# Design review: an antibody Fv against a family 25 carbohydrate-binding module protein

The target is a Bacillota protein containing a family 25 carbohydrate-binding module, and the sequence here may be one domain of it.

Target sequence: MIPKSRYGEGVGRLKVMHDADYPGGVSVDPTPITAGQKTYILYNGLLAKSGAHEVYLHMGYGDAGKWHGVKEVRMEHTGWGFAKEFEAPFDNNLNFCFRDNANNWDNNNGYNWTFQIHNGKM

Starting Fv: VH: EVQLVQSGAEVKKPGSSVKVSCKASGYTFSLYEISWVRQAPGQGLEWMGVIQTKYGYTNYAQKFQGRVTITADESTSTAYMELSSLRSEDTAVYYCAREDRDYIFYFDYWGQGTLVTVSS VL: NFMLTQPHSVSESPGKTVTISCTRSSGKLNRLLLQWYQQRPGSAPTTVIYEGNKRPSGVPDRFSGSIDSSSNSASLTISGLKTEDEADYYCQSYDGSTFLVVFGGGTKLTVL

This is the structural model for those sequences.
């Protein structure tokens, strides 16, 4: 249910992310995103507030206008919103938006969400 | 059960084009990317390009840029690879392959292959 | 813009262990982006290792993978060799800057 992490129980990671109250209801932790390390996305935006039962993270890499390696994964429905953990495989930009099981989309009013993935300095 | 079924073998003349189909079944087509990989006789695997099946975005290996066109038809769950200006060195088995959803760069299912022979 | 170099061929007797290498020419080899495929004669490739050291369901545990960062290489190790392991083996990775898939040149395994 809640992603396994040092923040993962009770008032842990997802609650802190929820309470940050970022625009569009999307929080990413940690920031900056680092290749080879786990990243968590929490979604509590329009689809969640509209009562969606299933939300999918729709993501890709590269320029915000042309996505590569596009994947869509079901998010875990938690008490703080919809959550997904993943490990970014390389430095570049990560782009994403959300879809529910009724094919409604939350694409941040057309802007989507874009985060730079850093190479993590070895 | 996931399957990728390709069109049958073709014999082509130099300078012509070939279009190979790859019909997917057993999964939601628009959620996965499809790559095309070829293998000349006695040679290794050579990646040609990929299509994001929902929106039609493509990326091609530089060697094939300008000669290859990869398309997808969501309504029939079918991907296509068209290679133009054929030469004898394009004789190969052409595979389609599906990329795993959770492991971006891992091809989890392959088509059976399509032999394209280019001869005068 | 990198190459993956594999030995052209390897051979070993049934019951023995063989290791096939895959060396990346430039830039750091990333375990998360490294796969191994088996291709038996006349057949399409199948995955035997993904993410450097993980096995898909149905692949025997005598197949294993590892990364050696000091040599910038990956290894596929097959223990308890069987005659059905006679095949071509390819490593594969991905260039996250150009979004290109890269295959190694392939290694023919002969089981004598």
């Amino acid at each position: 249910m809640i992603p396994k992490s040092r923040y993962g129980e009770g008032v842990g990671r997802l609650k802190v992310m929820h309470d940050a109250d970022y625009p569009g209801g999307v929080s990413v932790d940690p920031t900056p995103i680092t290749a080879g390390q786990k990243t968590y996305i929490l979604y509590n935006g329009l689809l969640a507030k509209s009562g969606a039962h299933e939300v999918y993270l729709h993501m890709g890499y590269g320029d915000a206008g042309k996505w590569h390696g596009v994947k869509e994964v079901r998010m875990e429905h938690t008490g703080w919103g919809f959550a997904k953990e993943f490990e970014a495989p390389f430095d570049n930009n990560l782009n994403f938006c959300f879809r529910d099981n009724a094919n409604n989309w939350d694409n941040n009013n057309g802007y989507n969400w874009t985060f730079q993935i850093h190479n993590g300095k070895m | 059960e996931v399957q990728l079924v390709q069109s049958g073998a073709e014999v082509k003349k130099p300078g012509s084009s070939v279009k190979v189909s790859c019909k997917a079944s057993g999964y939601t087509f628009s959620l996965y990317e499809i790559s095309w990989v070829r293998q000349a006789p006695g040679q290794g695997l050579e990646w040609m390009g990929v299509i994001q099946t929902k929106y039609g975005y493509t990326n091609y290996a530089q060697k094939f840029q300008g000669r290859v066109t990869i398309t997808a038809d969501e309504s029939t769950s079918t991907a296509y690879m068209e290679l133009s200006s054929l030469r004898s060195e394009d004789t190969a088995v052409y595979y389609c392959a599906r990329e795993d959803r959770d492991y971006i760069f891992y091809f989890d299912y392959w088509g059976q292959g399509t032999l394209v022979t280019v001869s005068s | 813009n990198f190459m993956l170099t594999q030995p052209h061929s390897v051979s070993e007797s049934p019951g023995k262990t063989v290791t096939i290498s895959c060396t990346r020419s430039s830039g750091k080899l990333n375990r998360l982006l490294l796969q191994w495929y088996q291709q038996r004669p006349g057949s399409a490739p199948t995955t035997v290792i993904y993410e450097g050291n993980k096995r898909p369901s149905g692949v025997p545990d005598r197949f294993s993978g590892s990364i050696d960062s000091s040599s910038n290489s990956a290894s596929l190790t097959i223990s308890g060799l069987k005659t059905e392991d006679e095949a071509d083996y390819y490593c594969q990775s991905y260039d996250g800057s150009t979004f290109l898939v890269v295959f190694g040149g392939g290694t023919k395994l002969t089981v004598l």

Numbering is sequential along each chain. Binder residues carry a VH or VL label, and unlabelled residues belong to the target. The site combines strand residues, including H58, Y61, K71, E72, E87 and N92, with loops at K66 to V70 and at P89 and F90. All structures and binding effects described here are computed, not measured.

## Trial 1

The replacements are F to N at VH position 29, K to W at VH 54 and F to Y at VL 99. Neither old VH residue has a steady contact, while VL F99 rests against Y61, G62, H68, F90 and N92. The predicted hold is about as firm as that of the starting design, which remains the running best.

VH N29 grazes E72 and R99, and VH W54 reaches H58, V70 and E72. VL Y99 keeps H68 and hydrogen-bonds to N92 but loses other packing, so gains and losses may cancel.

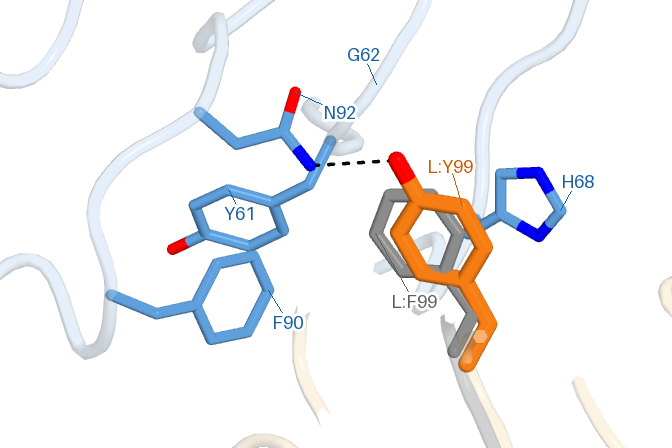
F to Y at VL 99 beside Y61, H68, F90 and N92, with the old side chain gray, the new one orange and target residues blue. Throughout, dashed lines are the polar contacts of just the one model drawn; only those that persist from model to model count as bonds in the text.

## Trial 2

This trial makes Y to S at VH position 57, L to F at VL 33 and F to R at VL 99. VH Y57 skims G65, VL L33 lies against P89 and F90, and VL F99 sits among target rings. Predicted binding is much weaker. No reliable pose emerges, possibly because arginine brings a charge into an aromatic patch.

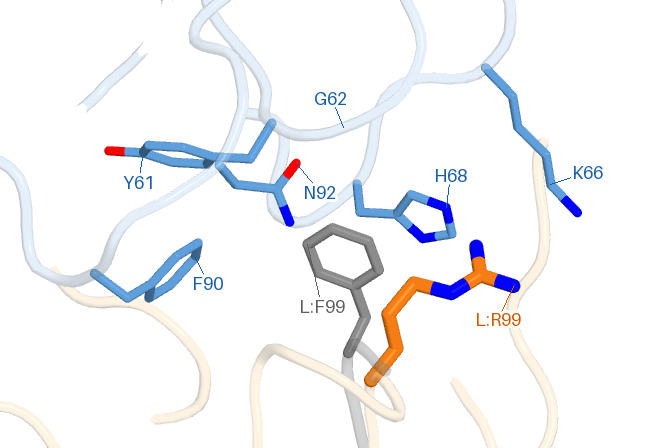
F to R at VL 99, laid onto the earlier pose near Y61, H68 and F90.

## Trial 3

E to I at VH position 33 comes with D to W at VH 100 and F to I at VL 99. VH E33 hydrogen-bonds to the G69 and V70 backbone, VH D100 makes a backbone hydrogen bond with K71, and VL F99 covers the aromatic patch. According to the prediction, the binder becomes far worse at holding the target.

Its placement is uncertain. Isoleucine supplies neither glutamate's hydrogen-bond acceptors nor phenylalanine's flat face, and either loss could matter.

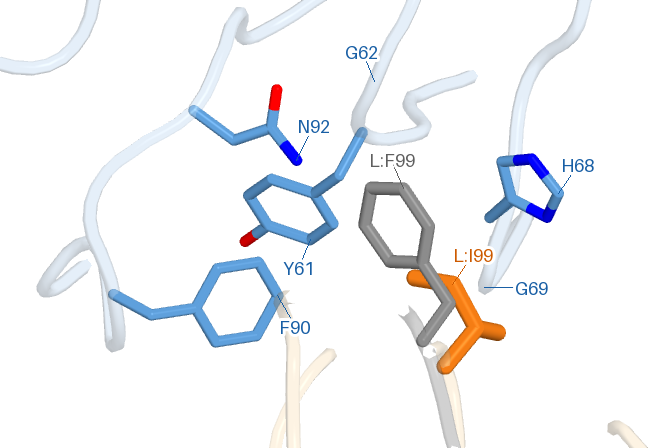
F to I at VL 99, with Y61, H68 and F90.

## Trial 4

The variant carries E to L at VH position 33, F to Y at VH 105 and L to F at VL 33. VH E33 holds the target's loop backbone, while VH F105 and VL L33 share P89 and F90. Against the running best, the set confers greatly diminished predicted binding. With no dependable structure, lost hydrogen bonds and crowding around F90 are both plausible causes.

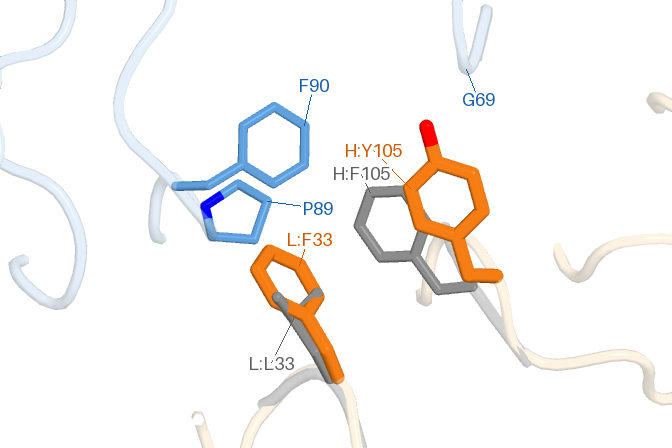
F to Y at VH 105 and L to F at VL 33, overlaid on the earlier pose with G69, P89 and F90.

## Trial 5

Here the replacements are L to R at VH position 31, R to N at VH 101 and F to S at VL 99. Both old VH residues touch E72, with VH R101 bonding to its backbone, and VL F99 occupies the aromatic patch. In this model, the binder appears far worse at binding.

The pose is unresolved. Serine may leave the patch uncovered, though disruption at E72 could also contribute.

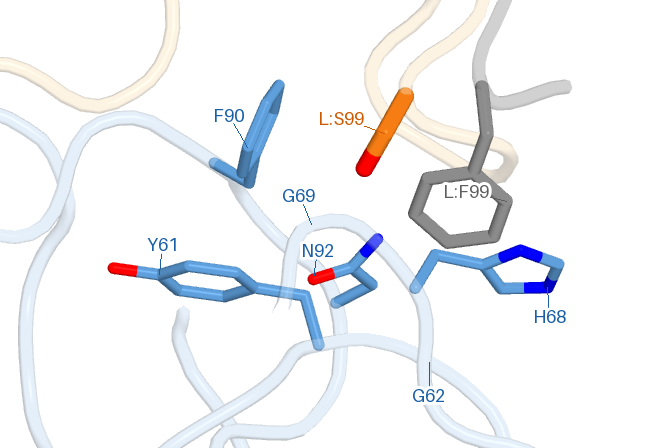
F to S at VL 99 near Y61, H68 and F90.

## Trial 6

Y to L at VH position 55 joins N to P at VH 59 and L to Y at VL 32. VH Y55 brushes H58 and W105, VH N59 brushes H68, and VL L32 leans on E87. The predicted change in binding is a large decrease.

No trustworthy pose results, and the modest original contacts explain little. Proline might distort the binder's backbone.

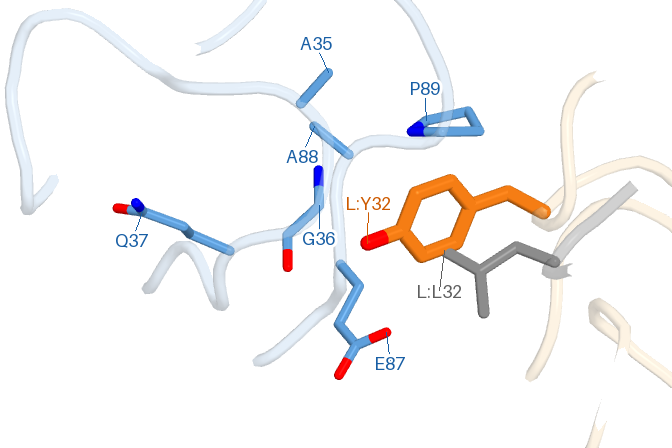
L to Y at VL 32, with E87, A88 and P89.

## Trial 7

S to T at VH position 30 and Y to V at VH 103 alter residues without steady target contacts. The modelled hold is neither appreciably firmer nor looser, and the running best stands.

VH T30 stays clear and VH V103 only grazes K71, consistent with peripheral roles. Elsewhere, VH I104 meets P89 and VL R31 forms a salt bridge with E87, without evident benefit.

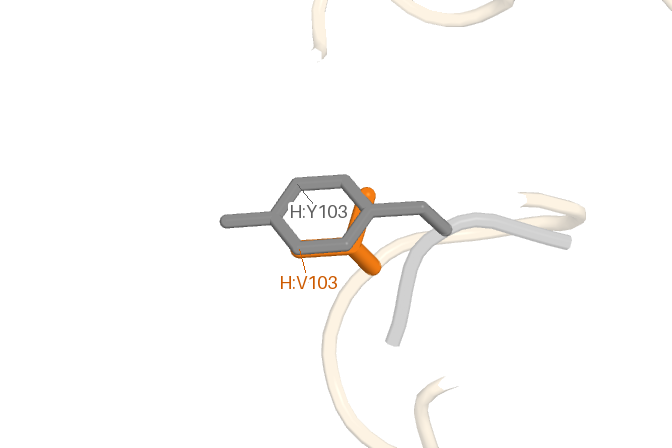
Y to V at VH 103, with no target residue close enough to draw.

## Trial 8

The replacements are L to E at VH position 31, I to T at VH 104 and Y to F at VL 94. The old residues respectively touch E72, make a backbone hydrogen bond with K71 and lie against F90. Computed binding is about the same, and the set is not kept.

VL F94 retains F90, suggesting the hydroxyl is dispensable. VH E31 skims Y56 and E72, and VH T104 has no steady contact. VH E33 trades G69 for a salt bridge with K71, which may offset those losses.

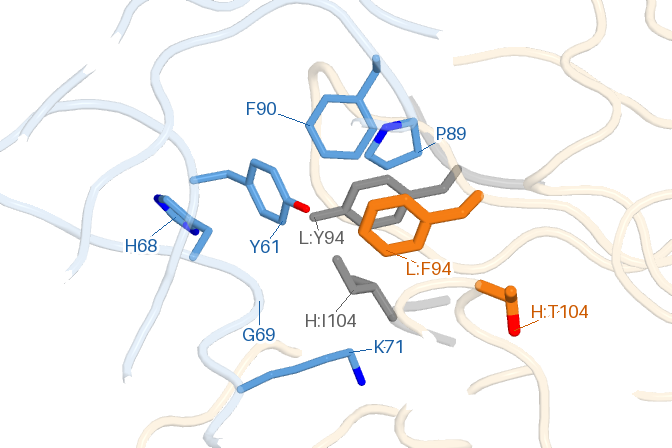
Y to F at VL 94 and I to T at VH 104, with K71, P89 and F90.

## Trial 9

This trial combines F to N at VH position 29, L to Y at VH 31 and Y to V at VH 103. Of the old residues, only VH L31 has a steady contact, with E72. According to the prediction, the binder holds the target better, and it becomes the running best.

VH Y31 spans H58 and E72, VH N29 grazes E72, and VH V103 has no steady partner. VL R31 pairs with E87, while VH D100 loses its bond to K71. The tyrosine's broader surface is a plausible contributor, since the other replacements appeared in neutral trials, but it is not tested alone.

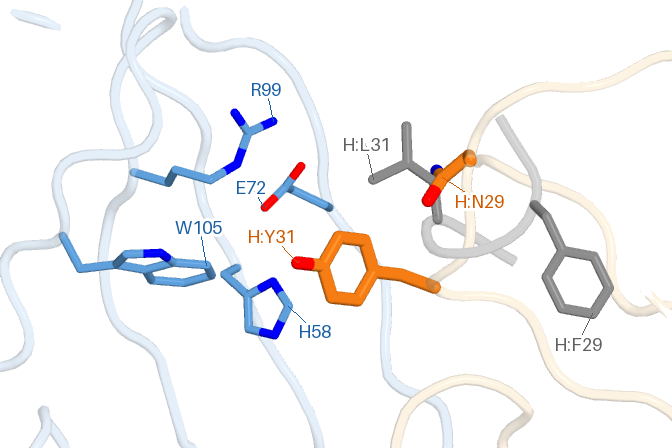
L to Y at VH 31 and F to N at VH 29, with H58, E72, R99 and W105.

## Trial 10

K to W at VH position 54 comes with Y to N at VH 57 and I to G at VH 104. In the running best, VH K54 has no steady contact, VH Y57 touches K66, and VH I104 lies against Y61 and K71. The set confers improved predicted binding and is carried forward.

VH W54 covers H58 and V70, VH N57 releases K66, and VH G104 makes a backbone hydrogen bond with K71. VH V103 now reaches F86, VH F105 reaches K71, and VH Q52 bonds to the W67 backbone. Glycine may let its loop settle closer while tryptophan adds packing, although their shares cannot be separated.

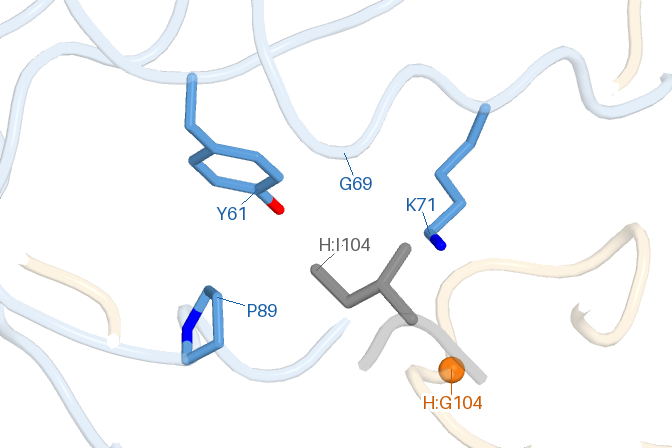
I to G at VH 104 beside Y61, G69, K71 and P89.

## Trial 11

The variant has N to S at VH position 29, E to H at VH 33 and G to E at VL 96. VH N29 brushes E72 and R99, VH E33 lies along G69 and bonds to the V70 backbone, and VL G96 has a backbone hydrogen bond with N92. In this model, binding appears far worse.

VH S29 loses contact, VH H33 keeps the V70 bond without the packing, and VL E96 exchanges N92 for F90. The pose shifts and VH Q52 releases W67, suggesting that histidine, the new glutamate or both fit poorly.

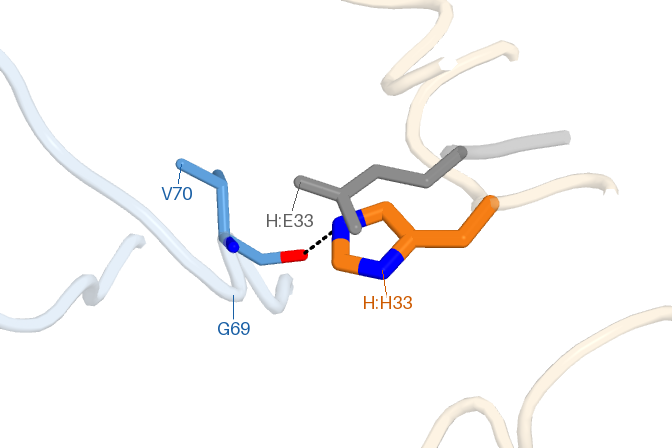
E to H at VH 33, with G69 and V70.

## Trial 12

The replacements are R to F at VH position 101, F to Y at VH 105 and G to M at VL 96. VH R101 skims E72 and V73, VH F105 contacts Y61, K71, P89 and F90, and VL G96 bonds to N92. The computed change in binding is a decrease.

VH F101 gains G69, K71 and F90, but VH Y105 keeps only P89 and F90. VL M96 swaps N92 for F90 and D91, and VH E33 loses its G69 packing and V70 bond. The added bulk seems to displace more useful contacts.

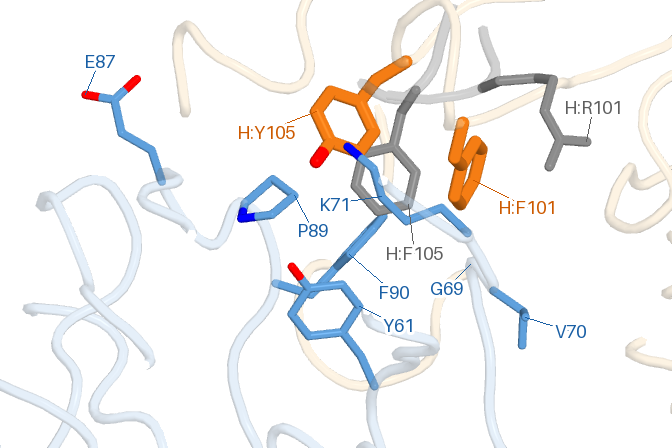
F to Y at VH 105 and R to F at VH 101, with G69, K71, P89 and F90.

## Trial 13

E to H at VH position 33 is paired with E to D at VH 99. VH E33 engages G69 and V70, and VH E99 forms a salt bridge with K71. The predicted hold is far looser than the running best's.

No pose is reliable. Aspartate keeps the charge but may fall short of K71, and histidine may fit the target loop poorly.

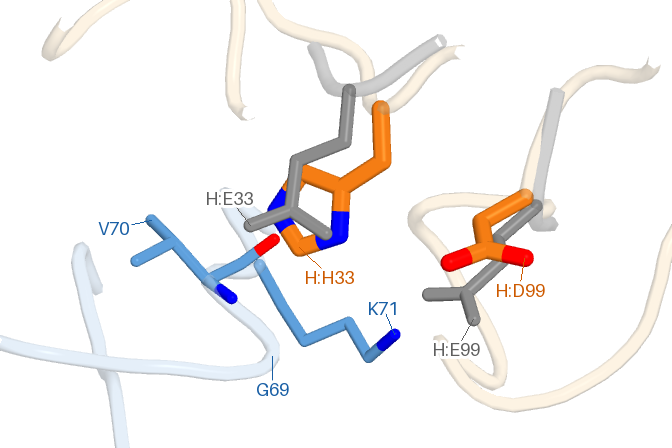
E to H at VH 33 and E to D at VH 99, laid onto the earlier pose with G69, V70 and K71.

## Trial 14

This trial makes N to S at VH position 59, G to D at VH 104 and F to S at VL 99. VH N59 grazes H68, VH G104 bonds to K71, and VL F99 covers Y61, G62, H68 and F90. Binding is expected to be much weaker.

The variant cannot be placed with confidence. Losing the ring is again a candidate cause, as is introducing charge into a close-fitting loop.

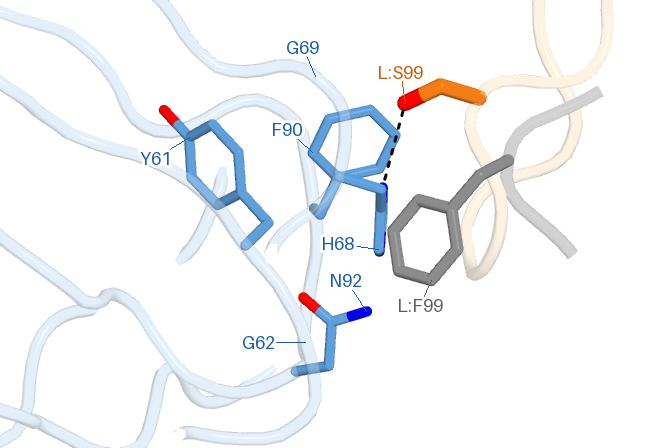
F to S at VL 99 beside Y61, G62, H68 and F90.

## Trial 15

E to Y at VH position 99 and L to A at VL 32 alter the salt-bridge partner of K71 and a residue resting on E87. According to the prediction, the binder becomes far worse at holding the target. The geometry is uncertain, but tyrosine cannot pair charges with lysine and alanine offers little packing, so both may contribute.

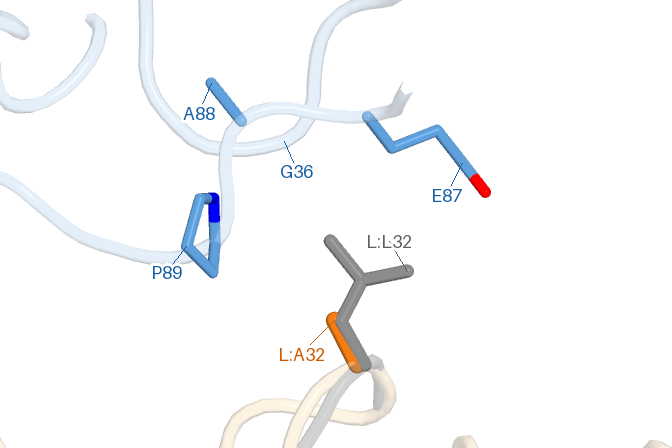
L to A at VL 32, overlaid on the earlier pose near E87, A88 and P89.

## Trial 16

Q to D at VH position 52 accompanies F to Y at VL 99. VH Q52 bonds to the W67 backbone, and VL F99 occupies the aromatic patch. The pair confers improved predicted binding and gives a new running best.

VH D52 only brushes W67 and V70, while VH N57 now touches K66. VL Y99 lies against G62, H68 and N92 and hydrogen-bonds to N92. A ring with a polar tip may suit this spot, but the same replacement was part of neutral trial 1, so any benefit may depend on the accompanying changes.

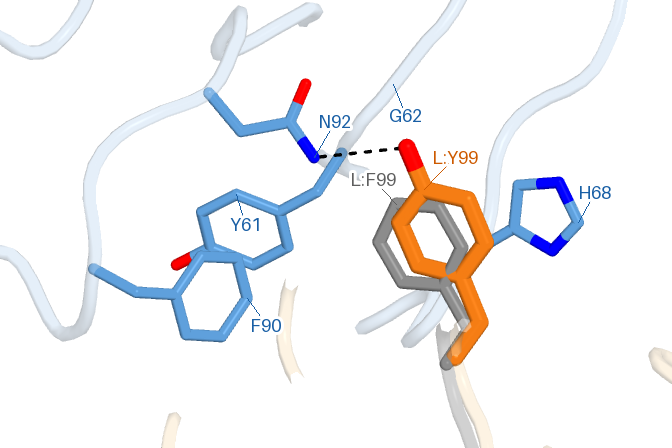
F to Y at VL 99, with G62, H68 and N92.

## Trial 17

The replacements are D to G at VH position 52, L to Y at VL 33 and Y to T at VL 99. VH D52 skims W67 and V70, VL L33 touches F90, and VL Y99 engages G62, H68 and N92. In this model, the binder appears far worse at binding.

No dependable pose emerges. Threonine's hydroxyl probably cannot make up for a missing ring, and VL Y33 may crowd F90.

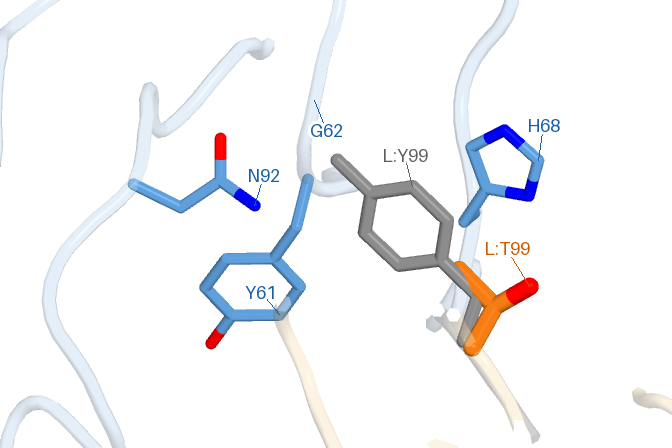
Y to T at VL 99, laid onto the earlier pose with Y61, G62, H68 and N92.

## The resulting design and what the predictions favor

The overall best comes from trial 16 and is predicted to bind far better than the start, with a confidently modelled interface. It carries VH N29, VH Y31, VH D52, VH W54, VH N57, VH V103, VH G104 and VL Y99.

Final Fv: VH: EVQLVQSGAEVKKPGSSVKVSCKASGYTNSYYEISWVRQAPGQGLEWMGVIDTWYGNTNYAQKFQGRVTITADESTSTAYMELSSLRSEDTAVYYCAREDRDVGFYFDYWGQGTLVTVSS VL: NFMLTQPHSVSESPGKTVTISCTRSSGKLNRLLLQWYQQRPGSAPTTVIYEGNKRPSGVPDRFSGSIDSSSNSASLTISGLKTEDEADYYCQSYDGSTYLVVFGGGTKLTVL

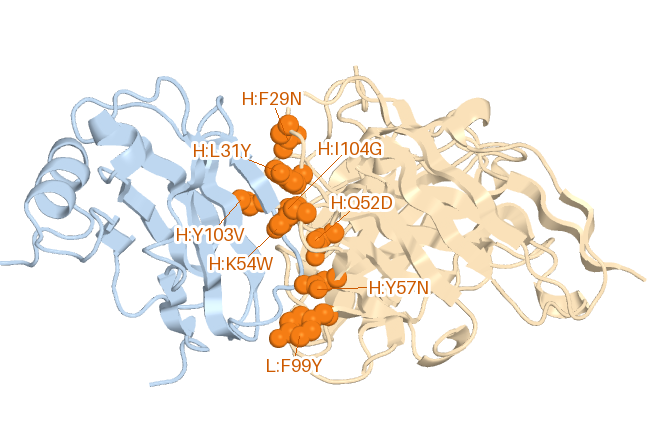
The whole final complex, with the target pale blue, the binder pale orange and side chains that differ from the start as orange spheres.

Every trial changes several residues, so preferences at single positions are inferences. The predictions favor a polar core, with glutamate at VH 33 for the G69 and V70 backbone and glutamate at VH 99 for K71. Around it they favor phenylalanine or tyrosine at VL 99 against H68, and phenylalanine at VH 105, leucine at VL 33 and a ring at VL 94 against F90. VL R31 and VL L32 engage E87.

The predicted gains accompany aromatic residues at VH 31 and VH 54 near H58, and smaller residues at VH 103 and VH 104 near F86 and K71. The predictions argue against replacing either core glutamate, removing the ring at VL 99, putting a ring at VL 33 or enlarging VL G96, even where the larger side chain makes new contacts.